# Side-chain swaps in a minibinder for an ArsR family regulator

The target was a bacterial ArsR family transcriptional regulator.

Target sequence: MALKSIERVDTVERATLLAGFHALGDPIRLGAIEHLRQGELCVCDLCELLGVSQSKLSFHLKVLREAGLIEVRQDGRWNYYRLNSMGFERLEQYLASLAGWVTGGDRACCS

Starting minibinder: SSPKEIAYILISIVENLKKGLVKEHGSNMPDEILRIYIELADIRNRLENALDEGDEEDIIKEAEEAIRRIKRILRKLQ

Computed backbone of the complex, before any changes:
Amino acid sequence: MALKSIERVDTVERATLLAGFHALGDPIRLGAIEHLRQGELCVCDLCELLGVSQSKLSFHLKVLREAGLIEVRQDGRWNYYRLNSMGFERLEQYLASLAGWVTGGDRACCS
Amino acid sequence: SSPKEIAYILISIVENLKKGLVKEHGSNMPDEILRIYIELADIRNRLENALDEGDEEDIIKEAEEAIRRIKRILRKLQ
Repeated sequence: MALKSIERVDTVERATLLAGFHALGDPIRLGAIEHLRQGELCVCDLCELLGVSQSKLSFHLKVLREAGLIEVRQDGRWNYYRLNSMGFERLEQYLASLAGWVTGGDRACCS
Repeated sequence: SSPKEIAYILISIVENLKKGLVKEHGSNMPDEILRIYIELADIRNRLENALDEGDEEDIIKEAEEAIRRIKRILRKLQ
């Protein structure tokens, strides 16, 4: 019975987690993540660094934010974006759960 | 979850990671992103070959390798 709980939760959570992987599957979004590793940036800074229009970048930032991979903080009229390490941790934990299922849990974690 | 089901989940993860990269492939891609794309394509090809022609042990082996490679890619992105 416990072995079937992952399949039911995995159906709903899988869609959410696949959205996270989809959010990472774009060169503009990966470039934004690269620059955000170094600290918060506003949309204007990211546009300059990435060489894209604000409207195009705003769409990509929305995708990342809705996937939980970045956060936004408003300071006056400016929106500042930062990475959300918890969002990346969720994706890693999902991969770890898949690894546990493939090995059946009887292999040690020394691989 | 069977090894086949896990392999299909992993293919879905790879497809979602690749989705936007294909649209931008004709533009000037940074080398790091191109290497990620090529690795994702190889992961998918190996999983598909195991599903098409492998036995259960082949599928388990390729799924384990795919998971390790995807985790490495994910850590490079953060």

All structures and binding effects below were predicted by computation, not measured.

## Design 1: I9L and S12R

Bottom line on I9L with S12R: far poorer predicted binding than the starting design, which remained the baseline. In the binder's first helix, Ile9 had rested against target Arg14, Tyr94 and Leu98, and Ser12 against target Leu18. The variant could not be placed reliably on the target. A long, positive arginine may have fitted badly beside that leucine, but the reshaped side chain at position 9 could also have been responsible.

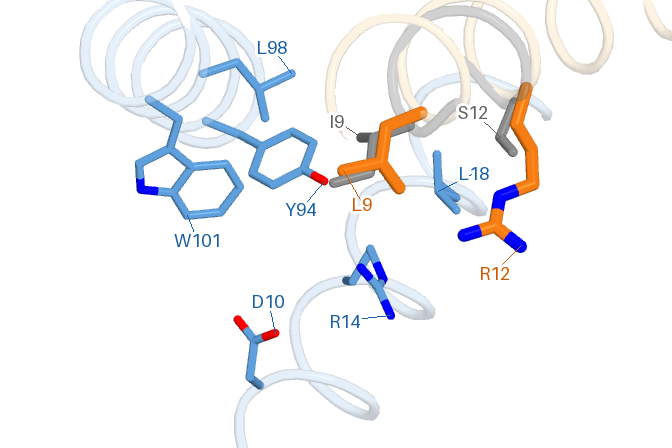
I9L and S12R near target Arg14, Leu18, Tyr94 and Leu98, with old side chains in gray, new ones in orange and target residues in blue. These views use one predicted model apiece and draw its polar contacts as dashes; the text follows the consensus of the predictions, so the two can differ.

## Design 2: L10F and E64M

The predicted affinity of the L10F/E64M variant came out far behind the baseline. Binder Leu10 had touched target Leu98, while Glu64, in the binder's third helix, had met target Thr103. No dependable complex emerged after the swaps. An aromatic ring might have crowded the space a leucine had filled, though its effect could not be separated from the methionine's.

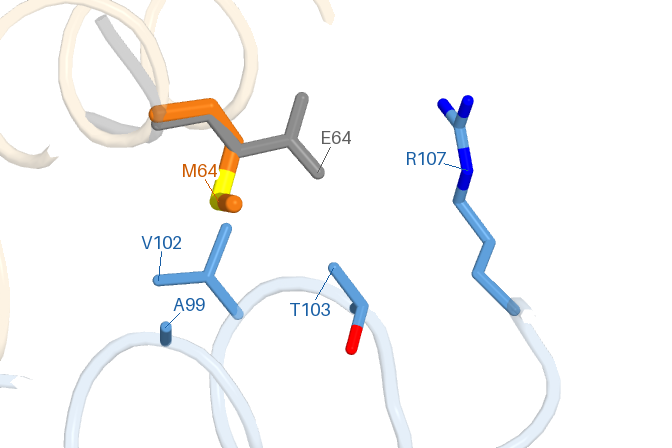
E64M near target Ala99, Val102, Thr103 and Arg107, with the variant overlaid on the earlier design's pose.

## Design 3: Q78R

For this target, the Q78R variant was a better predicted binder than the baseline. The binder's last residue kept its backbone hydrogen bond to target Arg37 and its contact with target Phe88, while its hydrogen bond to target Glu92 became a salt bridge. Pairing opposite charges plausibly helped, at least in this sequence background. Q78R was carried forward.

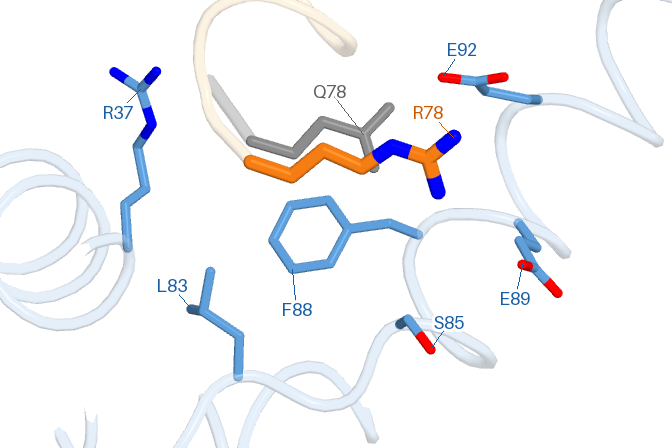
Q78R beside target Arg37, Phe88 and Glu92.

## Design 4: N16S

Given N16S, modelled binding dropped below the baseline, and the swap was discarded. In the binder's first helix, both asparagine and serine lay against target Phe21 and His22, so the contacts did not explain the loss. The shorter serine may simply have covered those rings less fully.

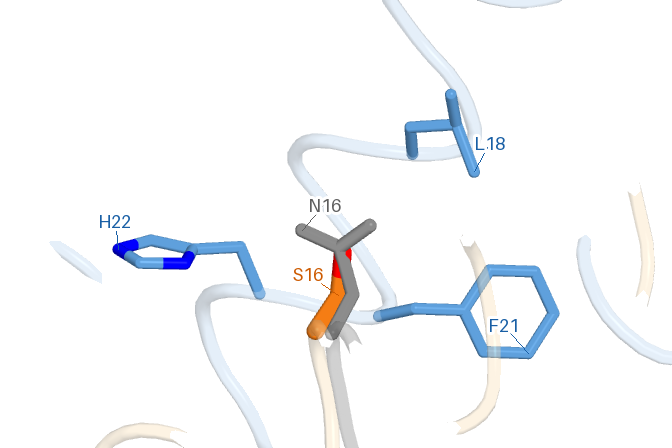
N16S beside target Leu18, Phe21 and His22.

## Design 5: I6M and E57N

The verdict on I6M with E57N was much weaker predicted binding than the baseline. Binder Ile6 had nestled against target Trp101 and Val102, whereas binder Glu57 had made no consistent contact. That pointed tentatively to replacing a rigid, branched side chain with flexible methionine. However, the variant had no trustworthy bound structure, and an indirect effect of E57N remained possible.

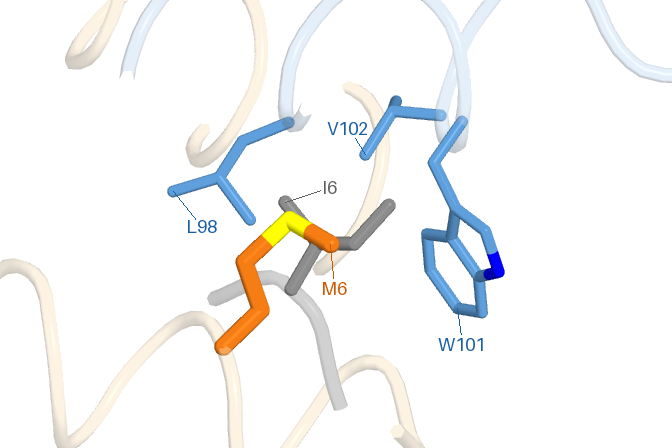
I6M near target Leu98, Trp101 and Val102.

## Design 6: N16D and E64Q

Set against the baseline, the computed affinity of the N16D/E64Q variant came out ahead. Binder Asp16, similar in size to asparagine, still lay against target Phe21 and His22. Binder Gln64 reached target Val102 as well as Thr103, perhaps because a neutral amide sat more comfortably by a nonpolar surface.

Elsewhere, binder Glu5 gained a salt bridge to target Arg14, and binder Ile6 and Lys19 picked up target Leu98 and Gly25, respectively. Binder Ile9 lost target Leu98, binder Ile13 lost target Tyr94, and the backbone hydrogen bond between binder Gly20 and target Gly25 disappeared. Neither swap could be credited alone, and both joined the baseline.

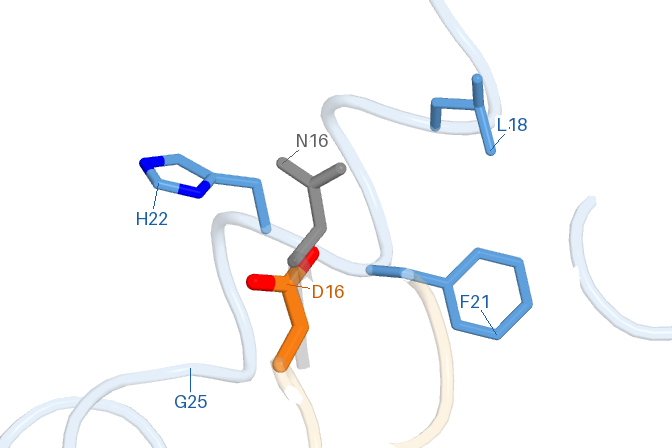
N16D beside target Leu18, Phe21, His22 and Gly25.

## Design 7: I6M and G20A

The I6M/G20A variant was predicted to be a far worse binder than the baseline. Binder Ile6 had sat among target Leu98, Trp101 and Val102, and binder Gly20 had skimmed target Leu24 through Pro27, plus Leu30. No convincing bound arrangement was found. Even a methyl group might have crowded that target loop, but I6M had now appeared in two large losses and was also suspect.

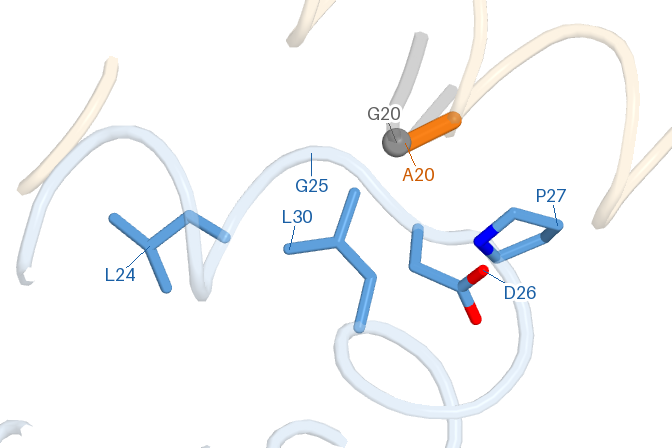
G20A near target Leu24, Gly25, Asp26, Pro27 and Leu30.

## Design 8: L10F and K19N

With L10F and K19N, expected binding fell far below the baseline. Binder Leu10 had only grazed target Leu95 and Leu98, and binder Lys19 had leaned on target Gly25. The new complex was too uncertain to read. A second large loss involving L10F suggested limited room for a ring, although that swap was never tested alone.

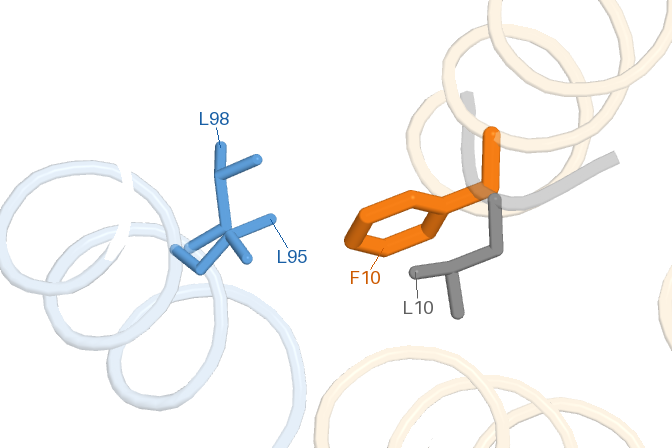
L10F near target Leu95 and Leu98.

## Design 9: L21M and K71I

Bottom line on L21M with K71I: improved predicted binding, making this the new baseline. Binder position 21 still touched target Leu30, and position 71 still touched target Leu95. Binder Glu5 lost its salt bridge to target Arg14, and binder Asp16 lost its contact with target Phe21, so the contacts did not account for the gain. Isoleucine may have suited a leucine neighbour better than charged lysine had, or flexible methionine may have settled more snugly.

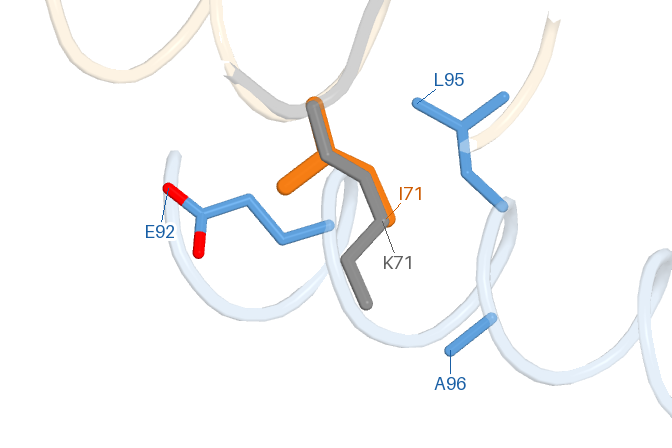
K71I beside target Glu92, Leu95 and Ala96.

## Design 10: R78Q

The modelled affinity of the R78Q variant came out about even with the baseline. Restoring the binder's original glutamine preserved the contact with target Phe88 but removed the salt bridge to target Glu92. That bridge was apparently dispensable in this background, despite the gain in design 3. The baseline kept Arg78.

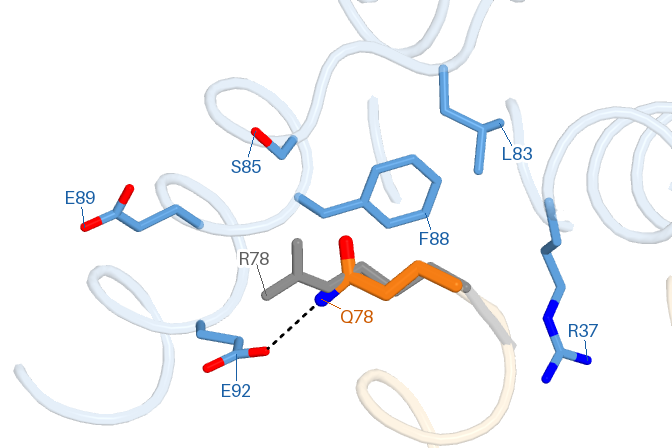
R78Q beside target Arg37, Phe88 and Glu92.

## Design 11: E24Q

Against this target, E24Q gave about as good a predicted binder as the baseline. Glu24, in a binder loop, had no lasting target contact by this stage, while glutamine settled against target Pro27. The added contact seemed to be worth little, and the swap was not kept.

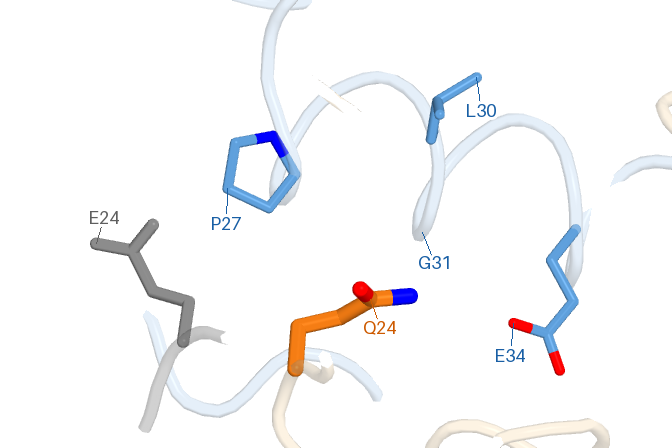
E24Q near target Pro27, Leu30 and Glu34, with the old binder overlaid on the new pose.

## Design 12: I6F and R78Q

Given I6F and R78Q, computed binding declined from the baseline. Binder Phe6 kept target Leu98 and Trp101 but lost Val102, and binder Gln78 again lacked the bridge to target Glu92. Binder Ile13 shifted from target Leu18 to target Leu17, while binder Glu5 and Asp16 regained target Arg14 and Phe21, respectively. Because R78Q alone had been roughly neutral, I6F was the likelier cause: a flat ring probably fitted this patch less well than branched isoleucine.

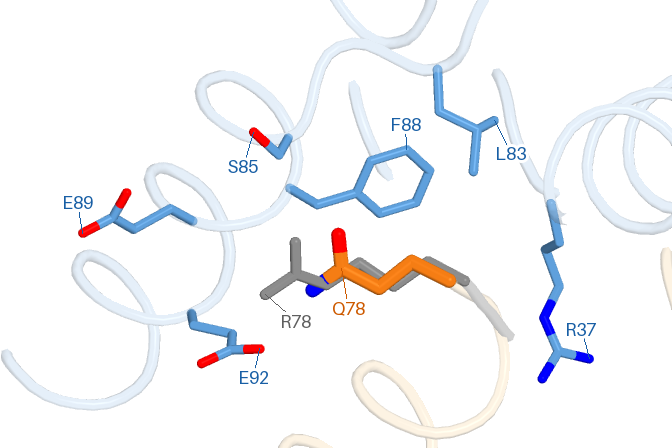
R78Q with target Arg37, Phe88 and Glu92 nearby.

## Design 13: G26W and K76L

The result for G26W with K76L was poorer predicted binding than the baseline. Trp26, in a binder loop, reached target Leu30 and Glu34 where glycine had made no regular contact. Binder position 76 just brushed target Arg37 either way. Binder His25 and Asp16 gained target Ile28 and Phe21, respectively, and binder Ile13 traded target Leu18 for target Leu17. The added contacts did not explain the decline, though losing glycine's flexibility might have strained the loop.

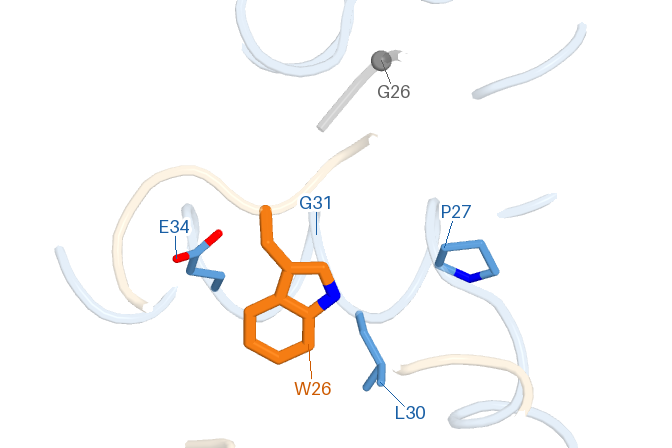
G26W near target Pro27, Leu30 and Glu34, with the old binder superimposed on the new pose.

## Design 14: I6Q

The expected affinity of the I6Q variant came out behind the baseline. Binder Gln6 still touched target Leu98 and formed a hydrogen bond to its backbone, but lost target Trp101 and Val102. The polar bond apparently did not repay the lost hydrophobic packing, so Ile6 stayed.

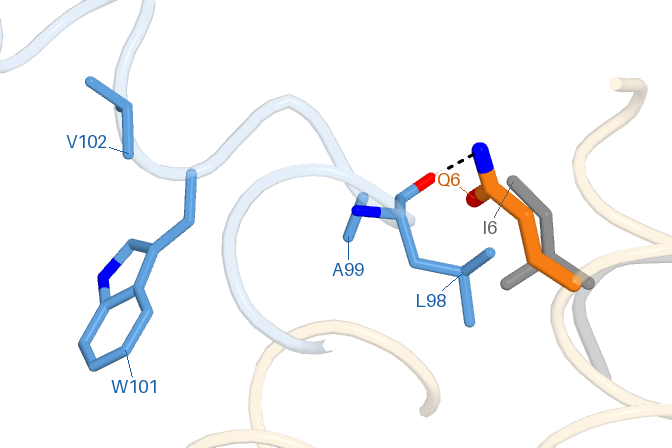
I6Q beside target Leu98, Trp101 and Val102.

## Design 15: I60L and A63L

The I60L/A63L variant was modelled as roughly the baseline's equal in binding. In the binder's third helix, Leu60 met target Val102 as isoleucine had, and Leu63 made fuller contact with that valine than alanine had managed. This region seemed to accept extra nonpolar bulk without rewarding it. Neither swap was retained.

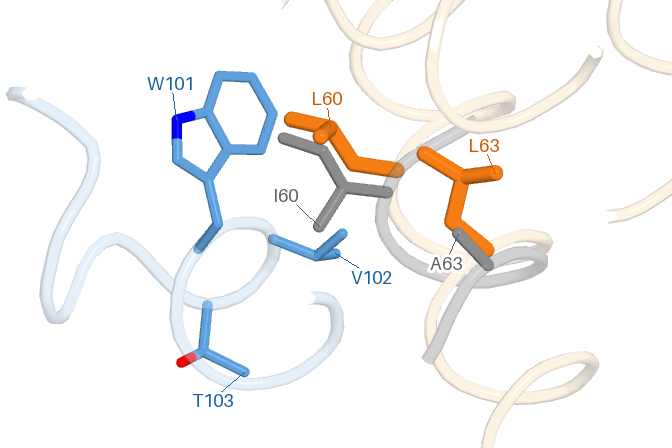
I60L and A63L near target Trp101, Val102 and Thr103.

## Design 16: R75K

With R75K, predicted binding stayed about level with the baseline. Lysine at binder position 75 lay against target Glu92 and formed a salt bridge with it, just as arginine had. Either long, positive side chain appeared to serve, and Arg75 remained.

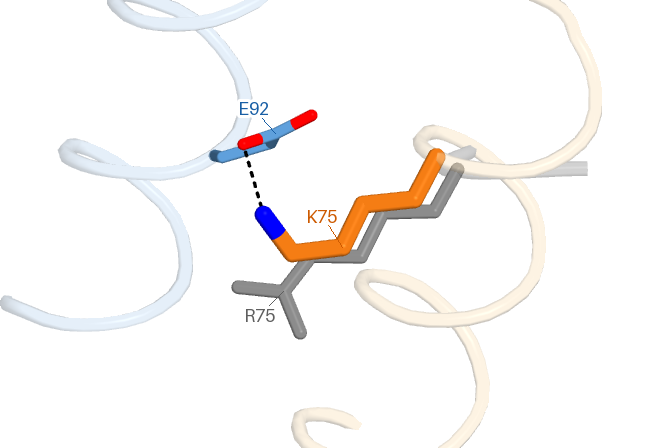
R75K beside target Glu92.

## Design 17: L77E and R78E

Bottom line on L77E with R78E: far poorer computed binding than the baseline. Binder Leu77 had lightly touched target Leu30, Ile33 and Arg37, while binder Arg78 had engaged target Phe88 and Glu92. The variant had no reliable placement. Merely removing the charge at position 78 had been tolerated, so the likelier problems were repulsion from target Glu92, a charge replacing the nonpolar leucine, or both.

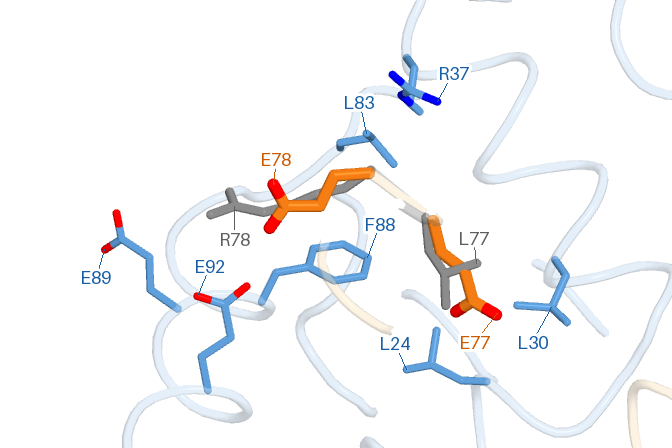
L77E and R78E near target Leu30, Arg37, Phe88 and Glu92.

## Design 18: L74R

Set against the baseline, the predicted affinity of the L74R variant came out far behind. Leu74, in the binder's third helix, had been tucked against target Phe21, Leu91 and Glu92. Arginine could in principle have paired with that glutamate, but no credible complex emerged. Putting a large, charged group into a mostly hydrophobic site probably cost too much.

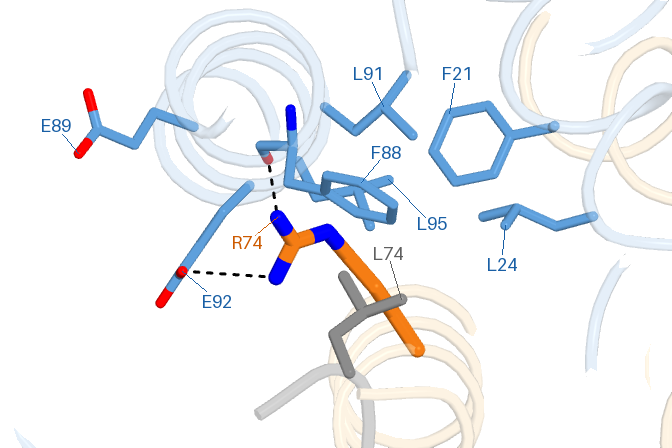
L74R among target Phe21, Leu91, Glu92 and Leu95.

## The best design and what the predictions favored

Design 9 was the overall best, with far better predicted binding than the start and a confidently modelled interface. It carried N16D, L21M, E64Q, K71I and Q78R.

Final sequence: SSPKEIAYILISIVEDLKKGMVKEHGSNMPDEILRIYIELADIRNRLENALDEGDEEDIIKEAQEAIRRIIRILRKLR

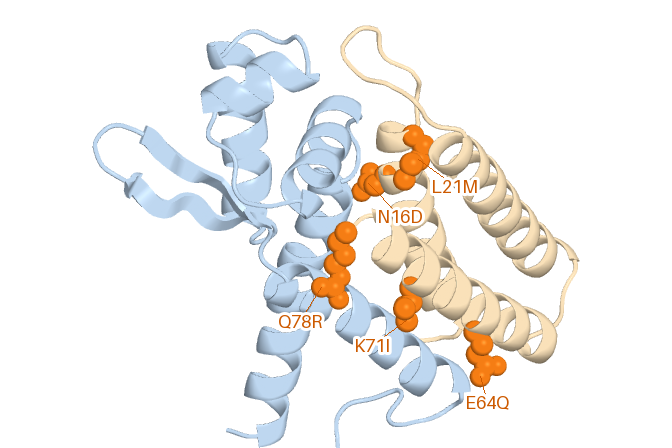
The whole final complex, with the target in pale blue, the binder in pale orange and side chains that differ from the start as orange spheres.

The predictions favored a largely aliphatic face on the binder's first and third helices. Single swaps gave the clearest support to binder Leu74, against target Phe21 and Leu91, and binder Ile6, against target Leu98, Trp101 and Val102. Binder Ile67, Ile70 and Ile71 gathered around target Leu95, while binder Ile13, Leu17 and Met21 covered target Leu18, Phe21, Leu24 and Leu30. Of these, positions 13, 17, 67 and 70 were never varied.

Among the binder's polar positions, the predictions accepted arginine or lysine at 75, opposite target Glu92. Arginine at 78 helped early, though glutamine later did about as well. Asp16 with Gln64, and Met21 with Ile71, were favored as pairs.

The predictions argued against arginine at binder position 74, serine at 16, glutamine and probably phenylalanine at 6, and glutamates at 77 and 78 together. L10F and I6M each appeared only in large losses, but always alongside another swap. Overall, preserving the fit of the hydrophobic face appeared to matter more than adding contacts from the binder's loop.